# Substitutions in a nanobody directed at a DUF669 domain-containing protein

The target is a DUF669 domain-containing protein from Clostridium scindens.

Target sequence: MGNIWEEFDDNIDTDALQKDVEESAKSGGKYKKPESGEYEVKIESMELVKSKAGNPTVKAVFEIVTGASKGKKIYYNQTVHTGYGIKLHNDMLKAMELDCIADIEDAGMKIFQTFAQYGQLMLDVAEEADEAKLTFMLNYTNGGDGFDEFEITEVIEN

Starting nanobody, numbered sequentially along the chain: QVQLQESGGGLVQAGGSLRLSCAVSGSSLDLVQVDWYRQAPGKQRELVASLLEGYPPNYADSVKGRFTITRDNAKNTVYLQMNSLKPEDTAVYYCHAVFVLPSNRYRPYEYWGQGTQVTVSS

In silico complex, binder last:
Amino acid sequence: MGNIWEEFDDNIDTDALQKDVEESAKSGGKYKKPESGEYEVKIESMELVKSKAGNPTVKAVFEIVTGASKGKKIYYNQTVHTGYGIKLHNDMLKAMELDCIADIEDAGMKIFQTFAQYGQLMLDVAEEADEAKLTFMLNYTNGGDGFDEFEITEVIEN
Amino acid sequence: QVQLQESGGGLVQAGGSLRLSCAVSGSSLDLVQVDWYRQAPGKQRELVASLLEGYPPNYADSVKGRFTITRDNAKNTVYLQMNSLKPEDTAVYYCHAVFVLPSNRYRPYEYWGQGTQVTVSS
């Protein structure tokens, strides 16, 4: 019996997202997390990757597109190896009001079906948002030493 | 600090019933998910039943209609009622729980019980 994780690893480069974080920090000067607040963001990337601990994790990069913090990045990480983790990320996806998500639900299917399918869905989410020129109001809570919190409160067509 | 203790396993004839219990103790964390897994000898651990806060229970196809997961918040205990047991239900059954801090719902903490043996004889 093949290991589904081996297929997943063959198709996803877990180091690529880490490299993007480092490059963004260099291009923006000294990196520090934005303060808690509501920001208009675009999705720069969203990918399903395997964490160092081996857990499936959605990693996303949001770029602030207006205001004094324009150009700064907000980094999102959500483990999805439990039903609760999947629920948290699916709640975010539903709040983005994307056709690729709505089409799945309208067909009576679950948003998460398999890790291979979910990984492709993350890429489709980022592609749809980019093609439709969507931005989002993100209520971002800077957790300091703890975990950050993320809530999409509005979808903006541009 | 958080501890999960399974009980209620044992030997039962095919067609019989057992109720497993998972007692949850020792935390200020919010319990957001409880699962029952099972592992038969030589097999991978598999999900049997899941109770996610705010959602109906979910079951593996092999046990749907025969097993029921419930939670008694007053007793901090989760149950798996297993009816119409078959020899292929023979396994060690594990309780698994996911907690979050009340102040940060994005930091999950996972705990596993030690397991309880269920043996179904023909």

All structures are predicted, and every outcome is computed from the modelled interface rather than measured.

## R107L

The first mutant places leucine at position 107 of the nanobody's CDR3, where arginine rests against target Phe147. It is predicted to bind worse than the starting design, which remains the baseline. The mutant has no reliably modelled position on the target, so its contacts are unknown. Arginine's long chain and flat, charged tip can lie along an aromatic ring, an arrangement that leucine probably cannot reproduce.

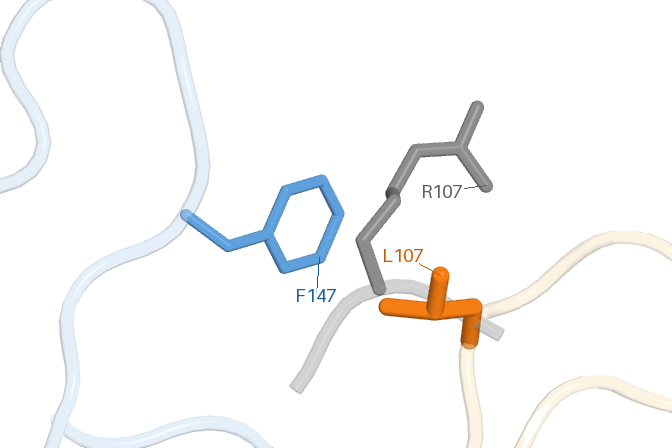
R107L overlaid on the baseline pose beside target Phe147, with the old side chain in gray, the new one in orange and the target in blue. Throughout, dashed lines are the polar contacts of just the one model drawn; the text follows the consensus of the predictions, so the two can differ.

## V98Q

Binder Val98, at the base of CDR3, contacts target Thr82. With glutamine in its place, the modelled interaction gets much weaker, and valine is kept. No dependable binding geometry emerges. A plausible explanation is that the space beside Thr82 suits a compact side chain, whereas glutamine brings extra length and an amide that needs hydrogen-bond partners.

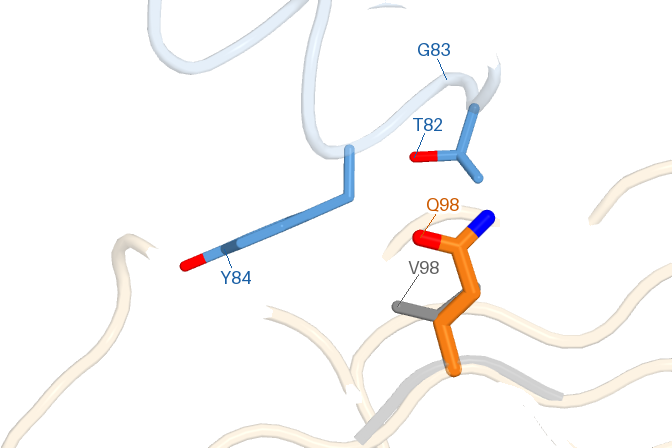
V98Q superimposed on the baseline pose, with target Thr82, Gly83 and Tyr84.

## R105S

Serine replaces CDR3 Arg105, whose backbone forms a hydrogen bond with target Tyr84. The substitution is predicted to be strongly deleterious and is dropped. The mutant cannot be placed with confidence. Since serine has the same backbone groups, the original contact does not explain the loss, although a larger side chain may help to support the loop.

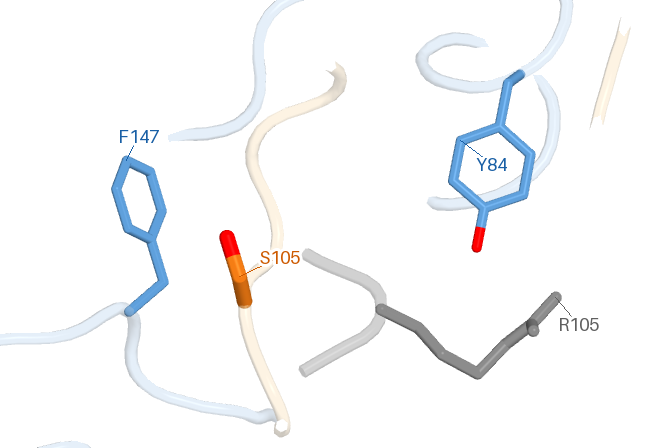
R105S laid onto the baseline pose near target Tyr84 and Phe147.

## V32W

In CDR1, Val32 lies against target Tyr84, and this mutant enlarges it to tryptophan. Predicted affinity is much lower, leaving the baseline unchanged. The modelled complex is too uncertain to assign contacts. Binder Leu52 and Val100 also touch Tyr84 in the baseline, so there may be little room around this tyrosine for a bulky indole ring.

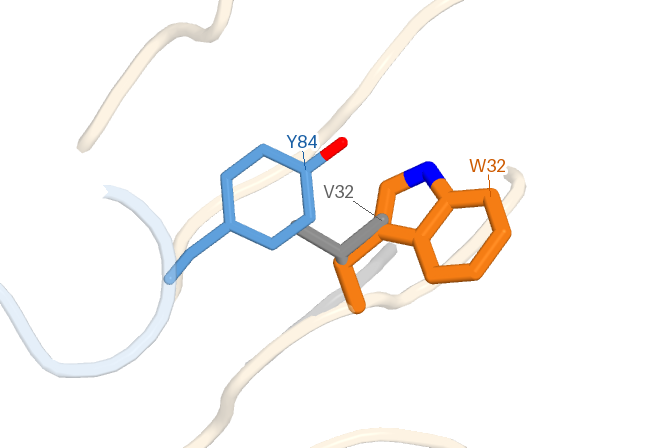
V32W overlaid on the baseline pose next to target Tyr84.

## Q33H

Gln33 of CDR1 hydrogen-bonds to the backbone of target Gly83 and Tyr84, both in a helix. Exchanging it for histidine is predicted to impair binding, so glutamine stays. No trustworthy arrangement of the two proteins is obtained. Histidine can form hydrogen bonds, but its rigid ring probably cannot present them with the reach and direction of glutamine's flexible side chain.

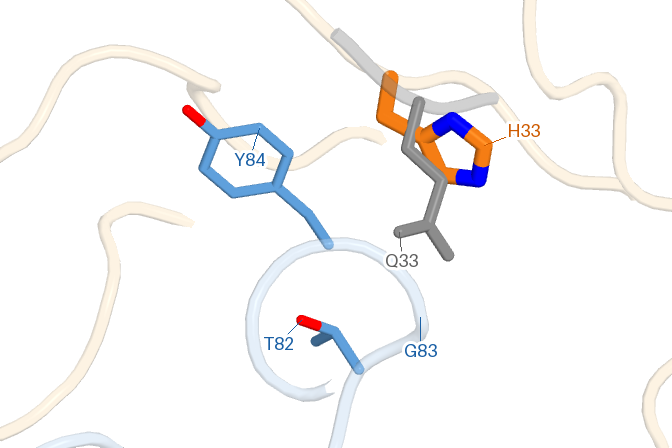
Q33H superimposed on the baseline pose alongside target Thr82, Gly83 and Tyr84.

## L52F

Leu52 in CDR2 sits against target Gly83 and Tyr84 and here becomes phenylalanine. The mutant is predicted to bind far worse and is set aside. Its orientation on the target is unresolved. Glycine lets a neighbor approach the helix backbone closely, and a broad ring may not fit where leucine does, even though both are hydrophobic.

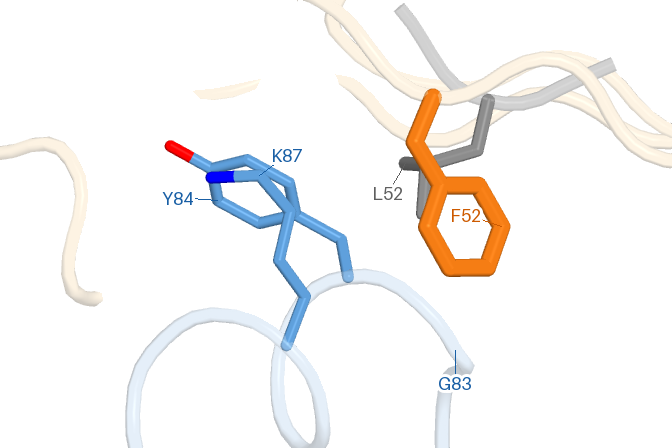
L52F with target Gly83, Tyr84 and Lys87.

## P108I

Pro108 of CDR3 makes no consistent contact with the target. When isoleucine replaces it, the modelled interaction gets much stronger, and this mutant becomes the baseline. Ile108 contacts target Tyr84, and the nanobody shifts its position. The branched hydrocarbon probably buries more of the tyrosine ring. Removing proline's backbone constraint may also let the loop settle differently, and the two effects cannot be separated here.

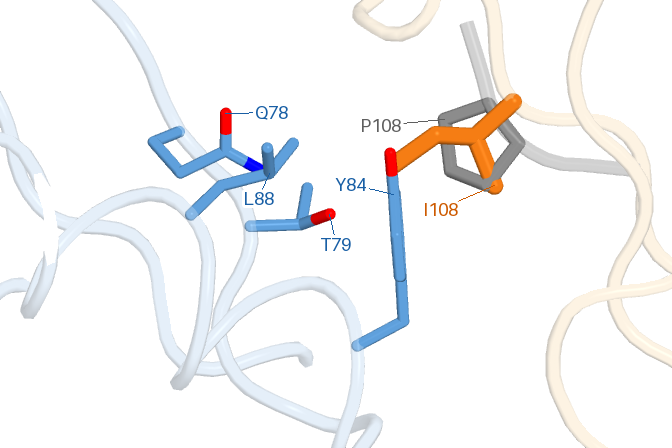
P108I with target Gln78, Thr79, Tyr84 and Leu88.

## R105L

On the baseline carrying P108I, leucine replaces binder Arg105, which bonds through its backbone to target Tyr84. Predicted affinity is lower, and arginine is retained. The backbone hydrogen bond survives in a shifted complex, and binder Asn58 gains a contact with target Ile4. These contacts do not account for the decline, which may reflect the loss of arginine's charge or reach.

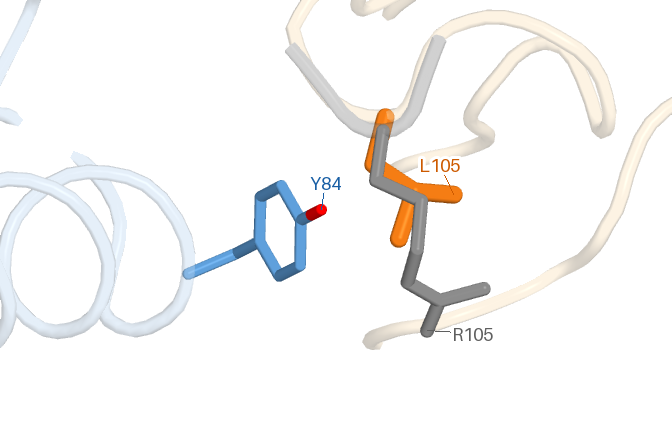
R105L beside target Tyr84.

## S103N

Ser103 in CDR3 only grazes target Glu149. Its substitution with asparagine is predicted to be deleterious and is not carried forward. Asn103 remains in marginal contact with Glu149, while the nanobody's placement changes. The contacts offer no clear cause, though a small residue here may suit the shape of the loop.

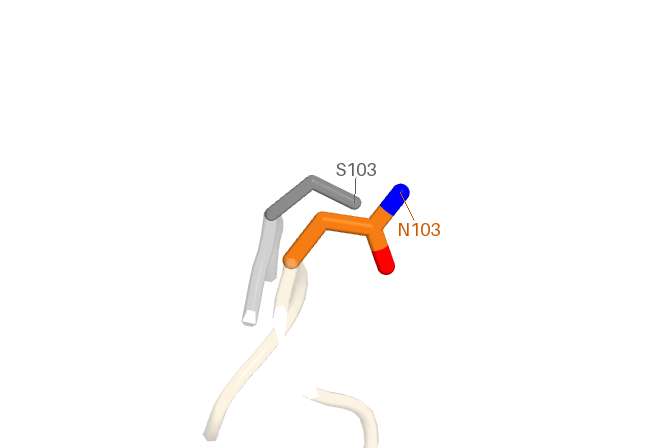
S103N in close-up, with no target residue near enough to be drawn.

## E110D

CDR3 Glu110 both leans on target His81 and hydrogen-bonds to it. Aspartate keeps the negative charge on a side chain shorter by one methylene group. The substitution is predicted to impair binding severely, so the baseline stands. No reliable complex is modelled. Charge alone appears insufficient, and the carboxylate probably needs glutamate's length to reach the histidine.

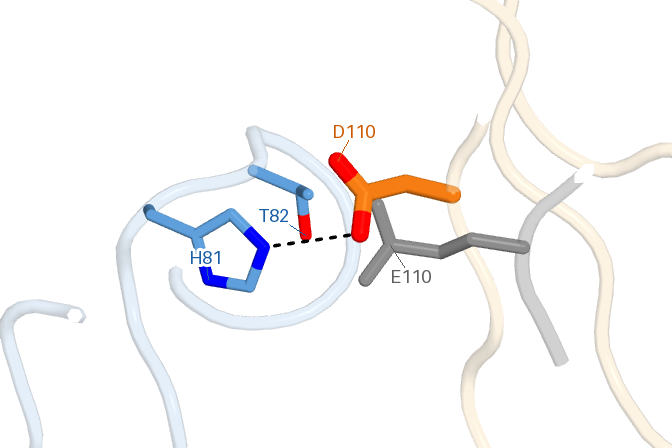
E110D near target His81 and Thr82.

## N104K

In the baseline, CDR3 Asn104 hydrogen-bonds to the backbone of target Phe147 and touches Glu149. The lysine mutant is predicted to bind much worse and is discarded. Its contacts cannot be established with confidence. Although lysine could in principle pair with Glu149, its long chain and terminal amine are probably poor replacements for a short amide fitted against the target backbone.

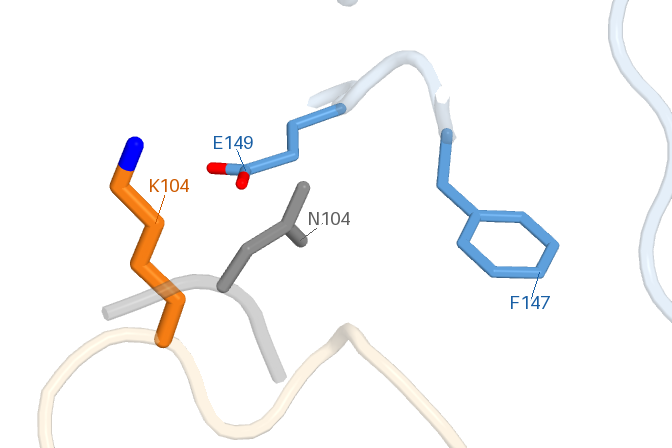
N104K with target Phe147 and Glu149.

## L52Q

This mutant introduces glutamine at binder position 52, where leucine covers target Gly83 and Tyr84. The modelled interaction gets far weaker, and leucine stays. The prediction yields no convincing binding mode. Placing an amide against this patch probably costs favorable interactions with water without supplying hydrogen bonds in return.

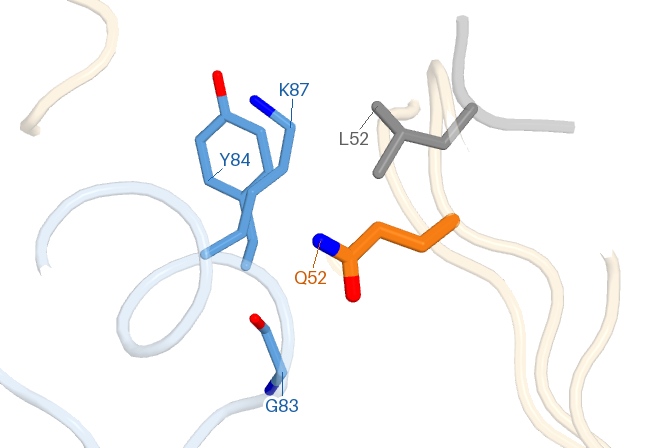
L52Q alongside target Gly83, Tyr84 and Lys87.

## L52I

Binder Leu52, in contact with target Gly83 and Tyr84, is next exchanged for its isomer isoleucine. Predicted affinity is far lower, and the substitution is rejected. The mutant's placement is again uncertain. Isoleucine preserves size and hydrophobicity but branches closer to the backbone. Together with the phenylalanine and glutamine mutants, this suggests that the site depends on leucine's particular shape as well as its nonpolar character.

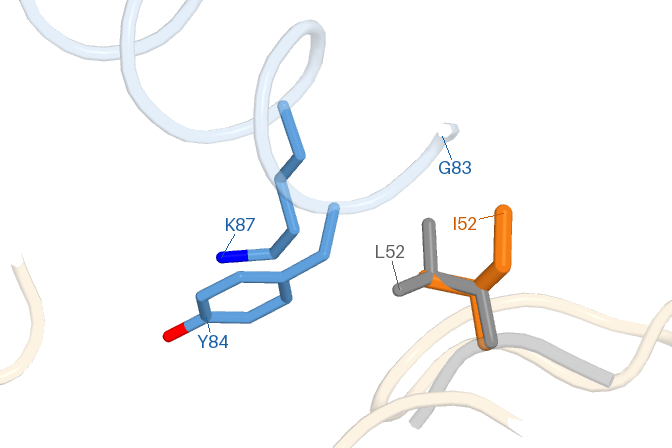
L52I near target Gly83, Tyr84 and Lys87.

## R105Y

Tyrosine takes the place of binder Arg105, whose backbone bonds to target Tyr84. This mutant is predicted to bind worse than the baseline, which keeps arginine. In a repositioned complex, Tyr105 preserves the hydrogen bond and adds contact with target Leu88, so the contacts do not explain the outcome. Serine, leucine and tyrosine all lack arginine's positive charge and long flexible chain, either of which may matter.

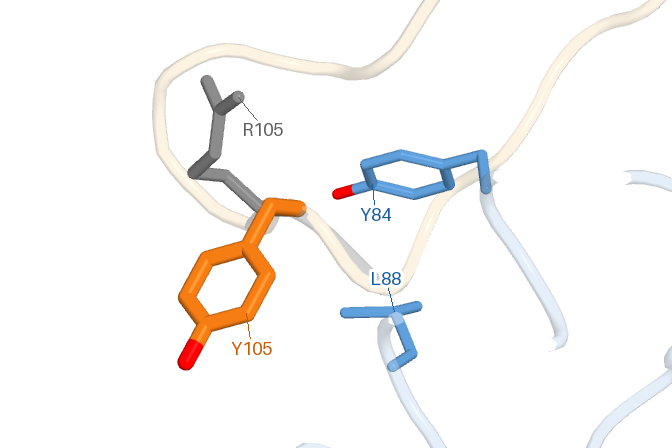
R105Y with target Tyr84 and Leu88.

## Q33E

Binder Gln33, hydrogen-bonded to the backbone of target Gly83 and Tyr84, becomes the similarly shaped but negatively charged glutamate. The substitution is predicted to improve binding and joins P108I in the baseline. Glu33 keeps the backbone hydrogen bonds and adds contact with target Thr82. The nanobody also shifts, and its framework residue Leu47 meets target Trp5. A carboxylate is a good acceptor for the free backbone NH groups at the start of a helix, which could explain why glutamate is favored over both glutamine and histidine.

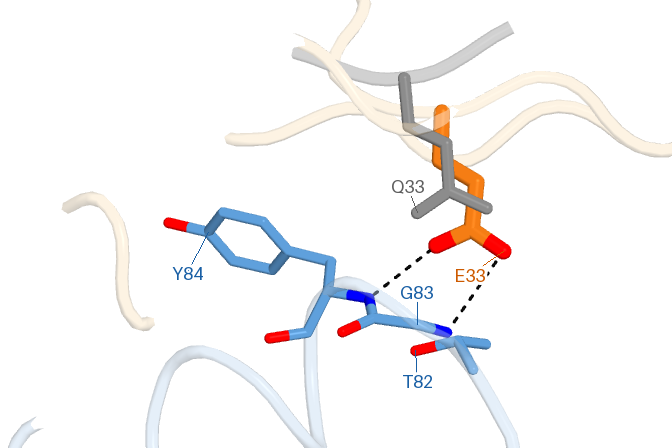
Q33E beside target Thr82, Gly83 and Tyr84.

## N104L

With Q33E and P108I in place, leucine replaces binder Asn104, which bonds to the backbone of target Phe147 and rests on Glu149. The substitution is predicted to be strongly deleterious, and asparagine is kept. Leu104 still touches Glu149 in an altered pose, but the hydrogen bond is gone. Because leucine is roughly similar in shape, this result and the lysine mutant point to the short amide as the important feature.

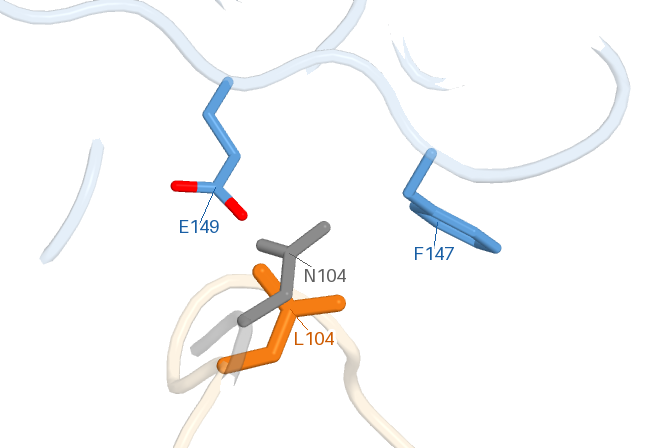
N104L next to target Phe147 and Glu149.

## The resulting design

The best design overall carries Q33E and P108I. It is predicted to bind far better than the starting nanobody, although confidence in its modelled interface is only moderate.

Final sequence: QVQLQESGGGLVQAGGSLRLSCAVSGSSLDLVEVDWYRQAPGKQRELVASLLEGYPPNYADSVKGRFTITRDNAKNTVYLQMNSLKPEDTAVYYCHAVFVLPSNRYRIYEYWGQGTQVTVSS

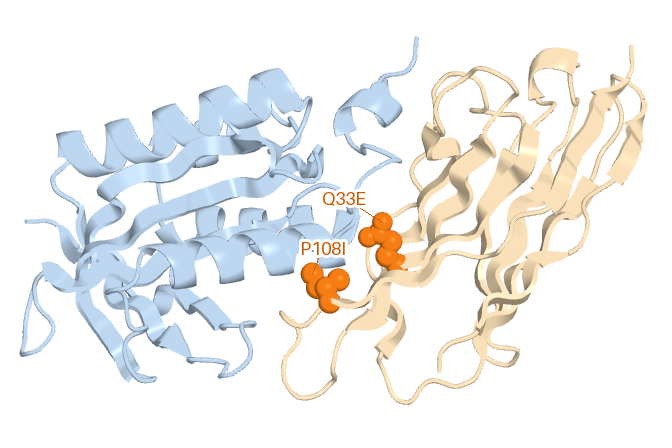
The whole final complex, with the target in pale blue, the binder in pale orange and the side chains introduced by Q33E and P108I as orange spheres.

## What this target wants from a binder

The predictions favor a binder that surrounds target Tyr84 with aliphatic side chains, supplied here by Val32, Leu52, Val100 and Ile108. Shape appears to matter as much as hydrophobicity. Isoleucine is much preferred to proline at binder position 108, yet it cannot stand in for leucine at 52. Nearby, the favored residues are glutamate at binder position 33, accepting hydrogen bonds from the backbone of target Gly83 and Tyr84, a compact valine at 98 against target Thr82, and a glutamate at 110 long enough to reach target His81.

Toward the target's C-terminus, the predictions favor binder Asn104 for its hydrogen bond to the backbone of target Phe147. They also favor binder Arg107, which lies against that phenylalanine and, in the final design, forms a salt bridge with target Asp145. Arginine is preferred at binder position 105 and serine at 103, for reasons the contacts leave open. Binder Tyr106 engages target Leu88, Glu149 and the Phe150 backbone, binder Tyr55 meets target Lys87, and binder Leu47 covers target Ile4, Trp5 and Phe8. Like Val100, these binder residues are untested by substitution.

On the binder, the predictions argue against aromatic bulk at 32 or 52, glutamine at 52 or 98, histidine at 33, a shortened acid at 110, and loss of the amide at 104 or the arginines at 105 and 107.